The target is a bacterial HIT domain-containing protein.

Target sequence: MIDFNQIPKERIIFNNELFFIIKDKFPVSPGHLLIISKGIKKDFFELSLEEKEKLPKMIDKAKQLIKQEYNPDGYNIGMNCGDSAGQTVFHFHCHIIPRYKGDMDNPRGGVRGVIPSKRKY

Starting minibinder: MSKKYTAKALISIYRKGEGGMADMQLMELMQGEAKDEKELEKFLEEAIKKAEKIVKKLEKKLGSKDWIYVVDLFLDDEEGNLYHVAEIER

Predicted complex (target, then binder):
């Protein structure tokens, strides 16, 4: 018997042949989404040519989905490739993290913050 | 006429508190055919049991003090539709 009390709401919000988009269960910011490959690939560099060609459209789609519920002022988009870059989850996923004015003191540097002492310049 | 289905699990591990995702794996649990809703329900019940065993194994191996384990169970109908049919959290 199917237990409908176990069906989660709205976690998968889009899918196609190559990717699906989910809400992060513990978001960094309101509206944080993940783009996940259906194929078993460790990181961006293992994606097929077709997957690489279609990823930008998935990023655009993720932005569209976020804007249906949220009004962000900007985005950080990123992937961790390899353990030296902080990858601990070896299945391809691309983070789409909405940003809002005032969510951080002095956000200058953006993705440079992967090395915190080098973020500010 | 029977229809083919694949049950897939997205296994996620999160650090409790302010931590983020620590691990994620997508795996195929099982494939089968169902000719009607009754057979599909039986297939899904079996898939849920497999997903629960995976979560219990992970919790036993890694502990539960610092971690949250989430398994999202999906049904792929081979027509391009992916249905989210269960979430198991421990």
């Amino acid at each position: 018997m199917i237990d409908f009390n176990q069906i989660p709401k709205e976690r998968i919000i889009f899918n196609n042949e190559l990717f699906f988009i989910i809400k992060d269960k513990f978001p960094v910011s309101p509206g944080h989404l993940l783009i996940i490959s259906k194929g078993i690939k460790k990181d961006f560099f293992e994606l097929s040519l077709e997957e690489k060609e279609k990823l930008p459209k998935m990023i655009d789609k993720a932005k569209q989905l976020i804007k249906q519920e949220y009004n962000p002022d900007g985005y950080n988009i990123g992937m961790n490739c390899g353990d030296s870059a902080g990858q601990t989850v070896f299945h391809f996923h691309c983070h789409i993290i909405p940003r809002y004015k005032g969510d951080m003191d002095n956000p200058r540097g953006g993705v440079r913050g992967v090395i915190p002492s080098k973020r500010k310049y | 006429m029977s229809k083919k289905y694949t049950a897939k699990a997205l296994i996620s591990i999160y650090r409790k508190g302010e931590g983020g995702m620590a691990d994620m794996q997508l795996m195929e649990l099982m494939q089968g055919e169902a000719k009607d809703e009754k057979e599909l329900e039986k297939f899904l019940e079996e898939a849920i049991k497999k997903a629960e065993k995976i979560v219990k194994k992970l919790e036993k191996k890694l502990g539960s003090k610092d971690w949250i384990y989430v398994v999202d169970l999906f049904l792929d109908d081979e027509e391009g539709n992916l249905y989210h049919v269960a979430e198991i959290e421990r």

All structures and binding effects described here are computed, not measured.

What happens when the binder takes Y14D in strand 1, L26I in strand 2 and L44A in helix 1?

Result: Predicted binding is greatly reduced, and the starting design remains the incumbent. Binder Y14 originally hydrogen-bonds to target R11 and lies against target K25 and F26, L26 meets target F20, K38 and H91, and L44 covers target I2. The variant cannot be placed reliably, perhaps because it sheds so much nonpolar surface.

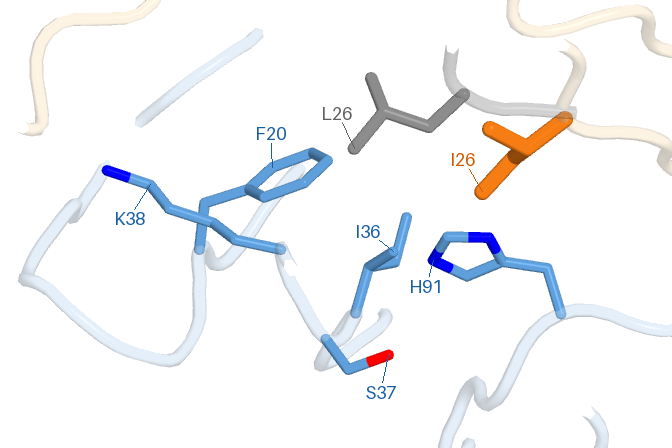
L26I near target F20, I36, K38 and H91, with the old side chain gray, the new one orange and target residues blue. Only one of the repeated predictions is pictured each time, with dashes for its possible hydrogen bonds; only those that persist from model to model count as bonds in the text.

What does L26I do alone?

Result: A predicted loss, with no dependable binding geometry. Isoleucine is also hydrophobic but branches nearer the backbone, so shape may matter beside target F20, K38 and H91.

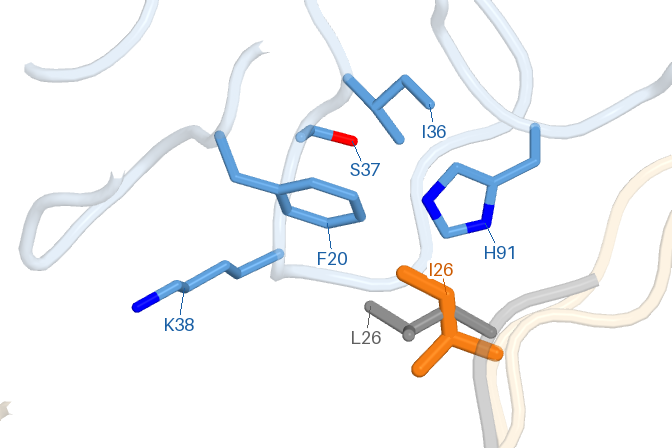
L26I beside target F20, K38 and H91.

How does L10F in strand 1 fare with L44E and E45R in the helix?

Result: Predicted binding is reduced, and the new contacts are uncertain. Binder L10 only grazes the target and E45 makes no lasting contact, while L44E puts charge where leucine meets nonpolar target I2. The step cannot separate their effects.

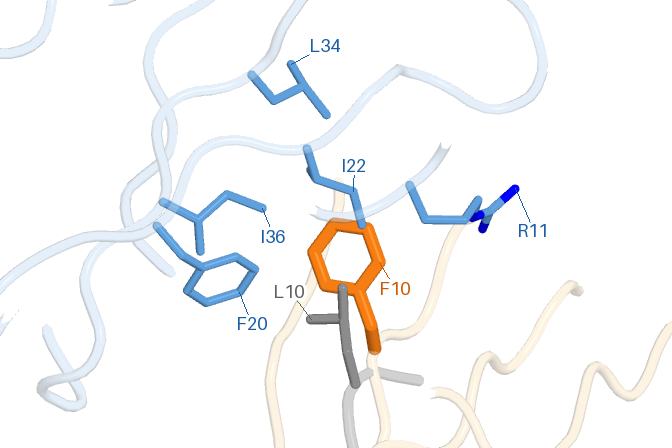
L10F among target R11, F20, I22, L34 and I36.

What if strand 2 takes M21I?

Result: The edit is predicted to be damaging. Binder M21 rests on target V89, and the stiffer isoleucine may fit poorly, though no reliable complex shows how.

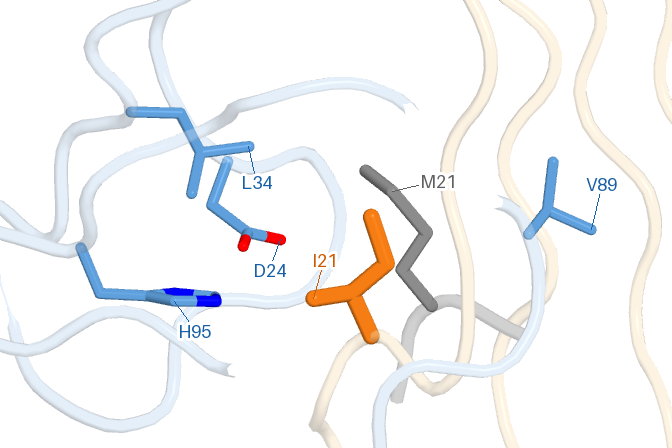
M21I with target D24, L34, V89 and H95.

What about M21P together with I68E and D72E in strand 3?

Result: A predicted loss, leaving the binder's placement unresolved. Proline removes a backbone hydrogen-bond donor, I68E puts charge where isoleucine touches target F26, and D72E alters the partner of target R11. Any could contribute.

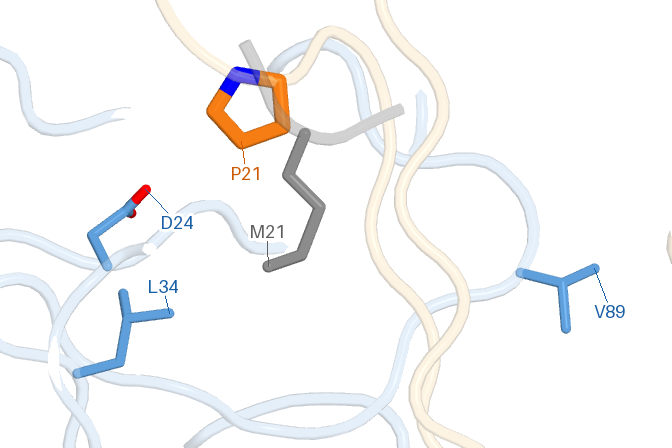
M21P near target D24, L34 and V89.

Does D72E matter by itself?

Result: Predicted binding is reduced. Binder D72 forms a salt bridge with target R11. Glutamate keeps the charge but adds a carbon, suggesting that reach matters, although its own contacts are uncertain.

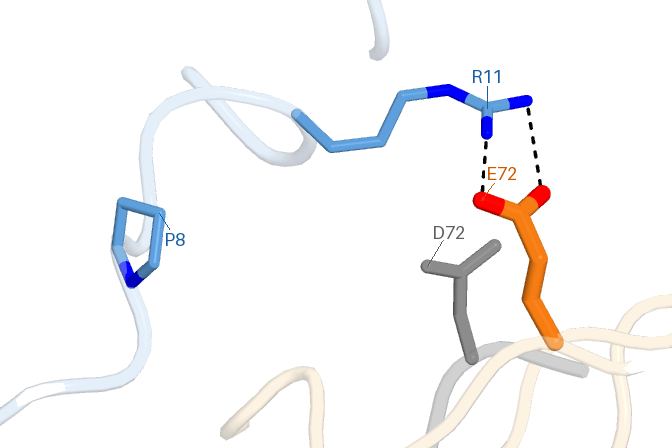
D72E beside target P8 and R11.

And L10F on its own?

Result: It is predicted to be damaging, and no convincing complex emerges. Binder L10 brushes target R11, F20, I22 and I36, but light contact need not mean room for an aromatic ring.

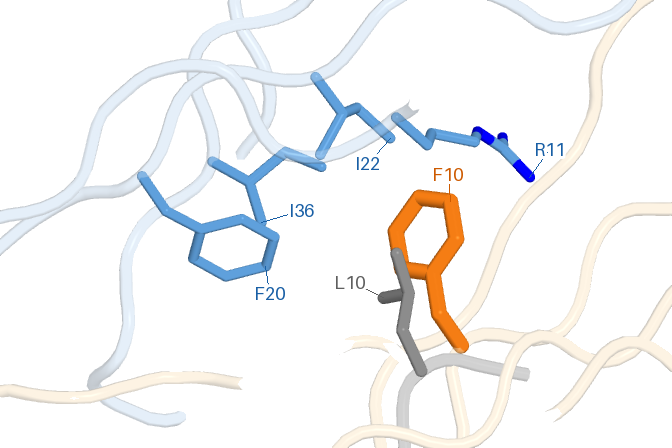
L10F facing target R11, F20, I22 and I36.

What follows from Y14Q plus the helix edits E41Y and E45I?

Result: A predicted loss, without a trustworthy arrangement. Binder E41 only skims target M1 and I2, and E45 has no regular partner. Removing the Y14 ring from target K25 and F26 is therefore a plausible cause, though not an isolated one.

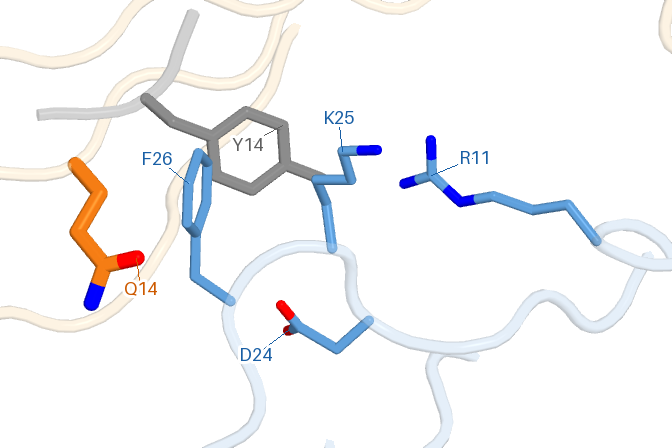
Y14Q with target R11, D24, K25 and F26.

How does strand 3 respond to V70E?

Result: Predicted binding is essentially unchanged, and the incumbent stays. Glutamate lies against target K25 as valine does, but the opposite charges form no salt bridge, and binder Y14 loses its contact with that lysine.

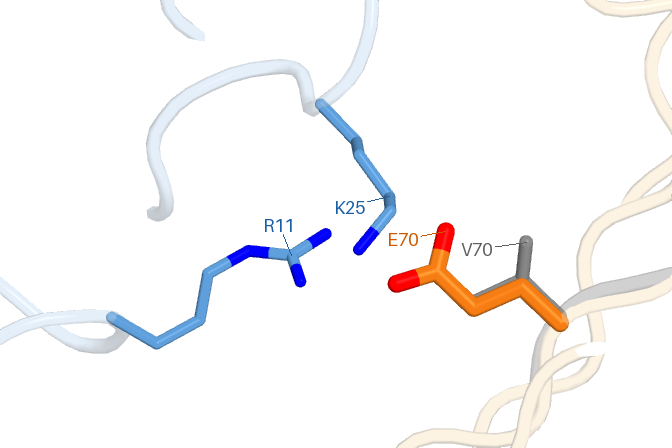
V70E near target R11 and K25, with the old binder laid onto the new pose.

What comes of I68Y and F74T in strand 3, with G80S in strand 4?

Result: A large predicted loss, with the binding geometry in doubt. In the incumbent, I68 meets target F26, F74 covers target I12, and G80 grazes target N15. Crowding at position 68 or losing the ring at 74 could be responsible.

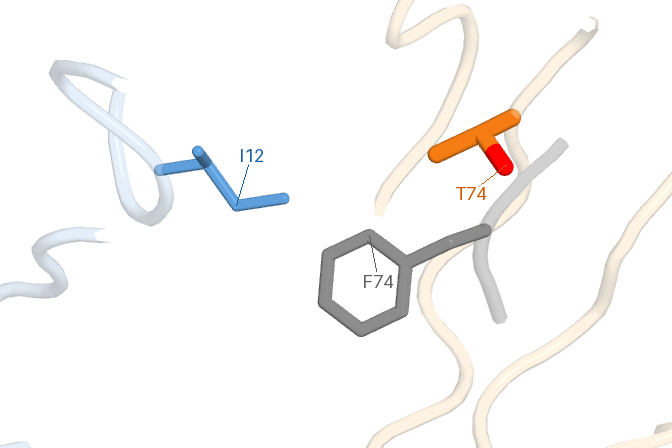
F74T beside target I12, with the variant laid onto the earlier design's pose.

What does M21V do in strand 2?

Result: Predicted binding is improved, and this becomes the incumbent. Binder residue 21 trades target V89 for target L34 and gains a backbone hydrogen bond to target D24. Binder I13 takes over target V89, while Y14 settles against target D24 and swaps its packing on target K25 for a hydrogen bond to that residue's backbone. Valine branches like isoleucine, so its smaller size may be what distinguishes them here.

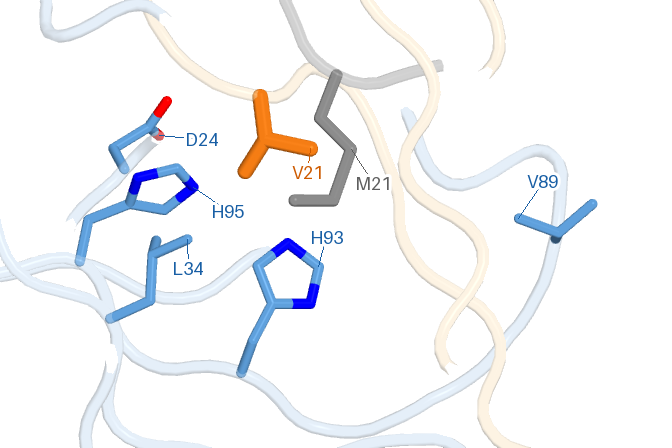
M21V among target D24, L34, V89, H93 and H95.

With V21 in place, what is the effect of Y83K in strand 4?

Result: A predicted gain, and the edit is kept. The tyrosine scarcely reaches target I12 and the lysine has no lasting partner, so local contacts do not explain it. The binder shifts, bringing A22 onto target F26, M24 onto target H95 and L26 onto target F90. It gives up the I13 contact with target V89 and the hydrogen bonds from Y14 and G20 to the target backbone.

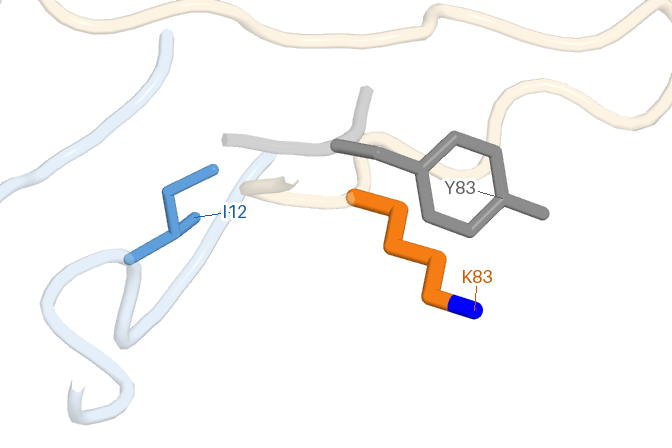
Y83K near target I12.

What about H84E, one position along?

Result: The edit is predicted to be tolerated, but is not kept. Binder H84 touches target P8 and R11. Glutamate retains the proline contact and adds a backbone hydrogen bond to target E10, whose nearby negative charge may cancel the benefit.

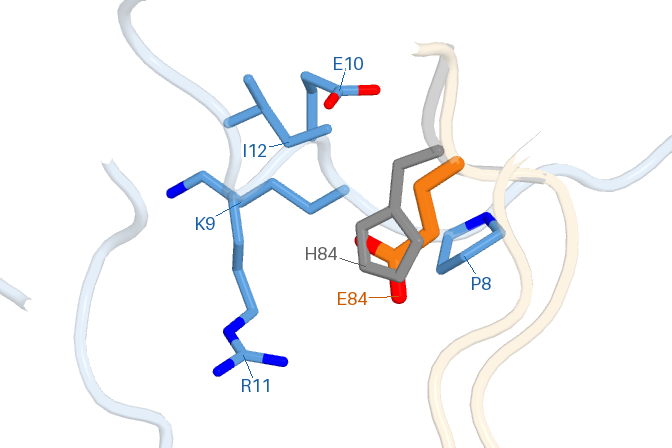
H84E along target P8, K9, E10, R11 and I12.

How does strand 2 take A22V, M24Q and M27L?

Result: Predicted binding is reduced. The binder moves, and residue 22 leaves target F26. Binder Q24 keeps target H93 but loses target L34 and H95. Binder residue 27 releases target I36, H91 and H93, its backbone hydrogen bond to H91 passing to Q24. Backbone pairing apparently cannot make up for the lost side-chain packing.

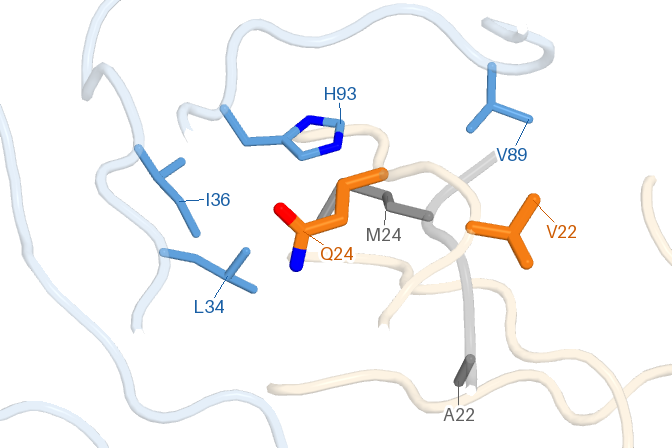
M24Q and A22V near target L34, I36, V89 and H93, with the old binder laid onto the new pose.

What happens with L40F in the helix, F74M in strand 3 and E87K in strand 4?

Result: A large predicted loss. In a shifted complex, binder residue 40 leaves target F4, and M74 keeps target I12 but loses F20 and I22. E87K replaces salt bridges to target R11 and K25 with a positive charge near that lysine. Repulsion and thinner packing probably both count.

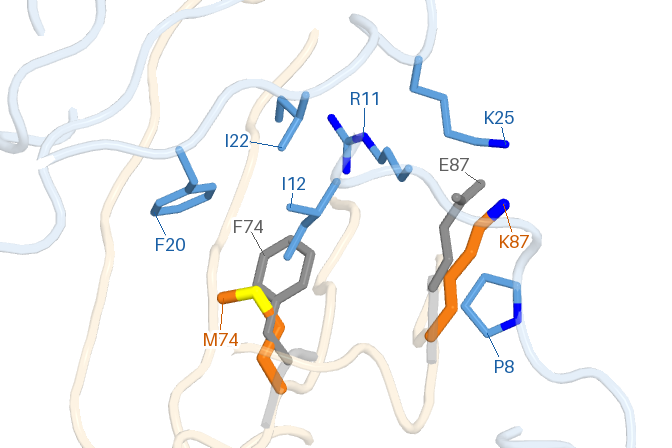
E87K and F74M with target P8, R11, I12, F20, I22 and K25.

What does Y14R bring to strand 1?

Result: It is predicted to be severely damaging. Binder Y14 now hydrogen-bonds to target D24 and rests against both it and target F26. Arginine might seem to suit the aspartate, yet no credible complex forms, suggesting that the site favors tyrosine's ring and hydroxyl.

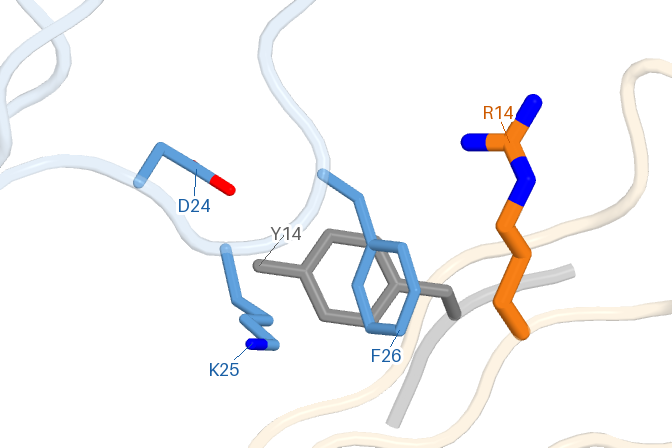
Y14R beside target D24, K25 and F26.

How does L58Y in the helix fare?

Result: Predicted binding is about unchanged, so the incumbent stands. Either side chain only brushes target Q87, and a new hydrogen bond from binder K8 to the backbone of target K38 brings no evident benefit.

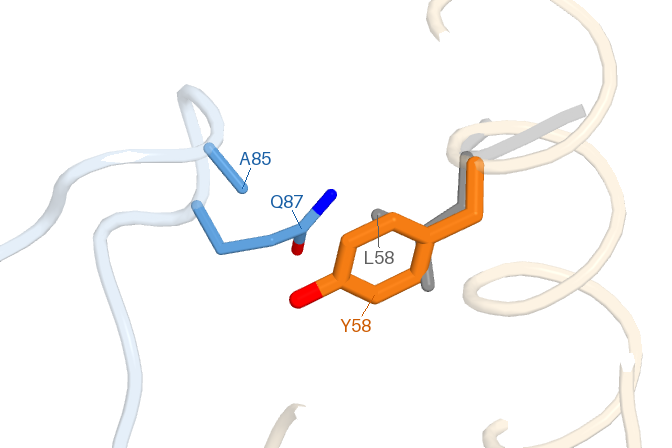
L58Y near target A85 and Q87.

What if three strands change together, through M27Y, F74H and L82I?

Result: Predicted binding is sharply reduced. Binder Y27 loses methionine's contacts with target I36, H91 and H93, backbone pairing included. The more polar H74 loses target I22, while I82 adds target N15. The binder also shifts, breaking strand 2 contacts with target F26, F90 and H95, which may be much of the cost.

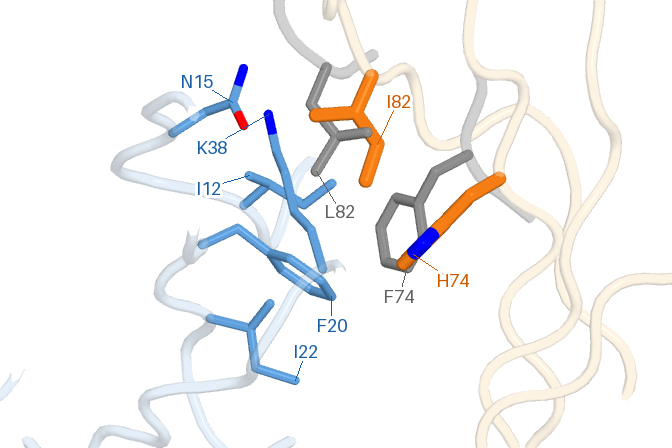
L82I and F74H among target I12, N15, F20, I22 and K38.

What comes of E28S in strand 2, E37W in the helix and H84L in strand 4?

Result: The step is predicted to be advantageous and gives a new incumbent. Binder S28 eases away from target V89, W37 keeps the contact with target F4, and L84 stays on target P8 while leaving R11. Binder L73 and A86 also reach target F4, and K8 hydrogen-bonds to the backbone of target K38. A more hydrophobic enclosure for target F4 may explain the gain, but no single edit can be credited.

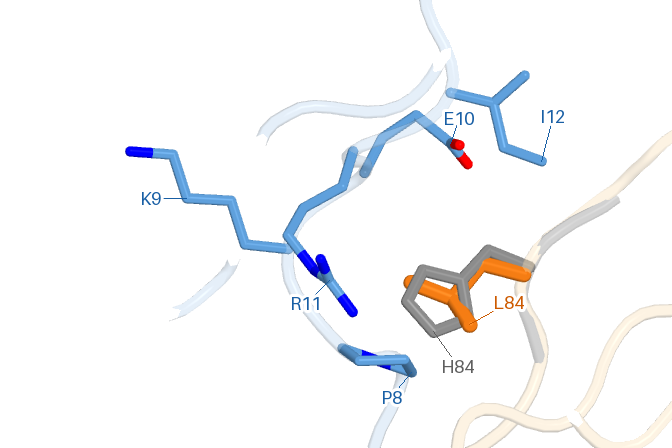
H84L along target P8, K9, E10, R11 and I12.

This design is the best overall. It carries M21V, E28S, E37W, Y83K and H84L, and its predicted binding is greatly improved over the start.

Final sequence: MSKKYTAKALISIYRKGEGGVADMQLMSLMQGEAKDWKELEKFLEEAIKKAEKIVKKLEKKLGSKDWIYVVDLFLDDEEGNLKLVAEIER

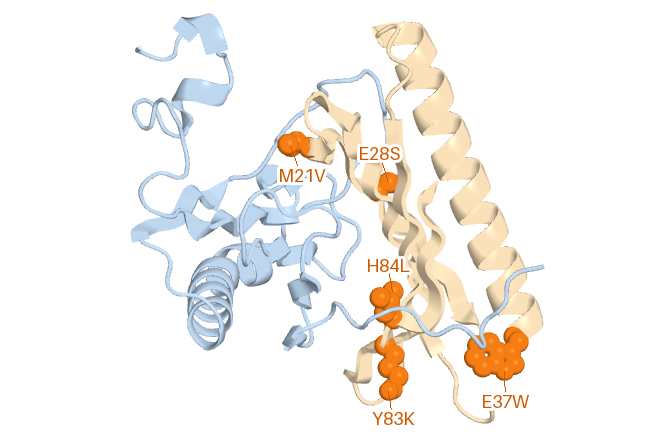
The final complex, with the target pale blue, the binder pale orange and side chains that differ from the start as orange spheres.

So what does this target want from a binder? The predictions favor broad nonpolar packing. Flexible binder M24 and M27 cover target L34, I36, H91, H93 and H95, with M27 also pairing backbones. Binder F74 and L82 cover target I12 and F20, while W37, L40, L44, L73 and A86 surround target F4. Tyrosine suits binder position 14, serving both target D24 and F26. Acidic binder D72, E87 and E89 meet target R11 and K25, and D76 pairs with target K38. Valine at 21 and lysine at 83 are favored too, though neither is a main contact in the final complex.

The predictions disfavor phenylalanine at binder position 10, arginine at 14, isoleucine at 21 or 26, and the longer acid at 72. Combined edits also argue, less directly, against replacing M24, M27 or F74, or reversing the charge at 87.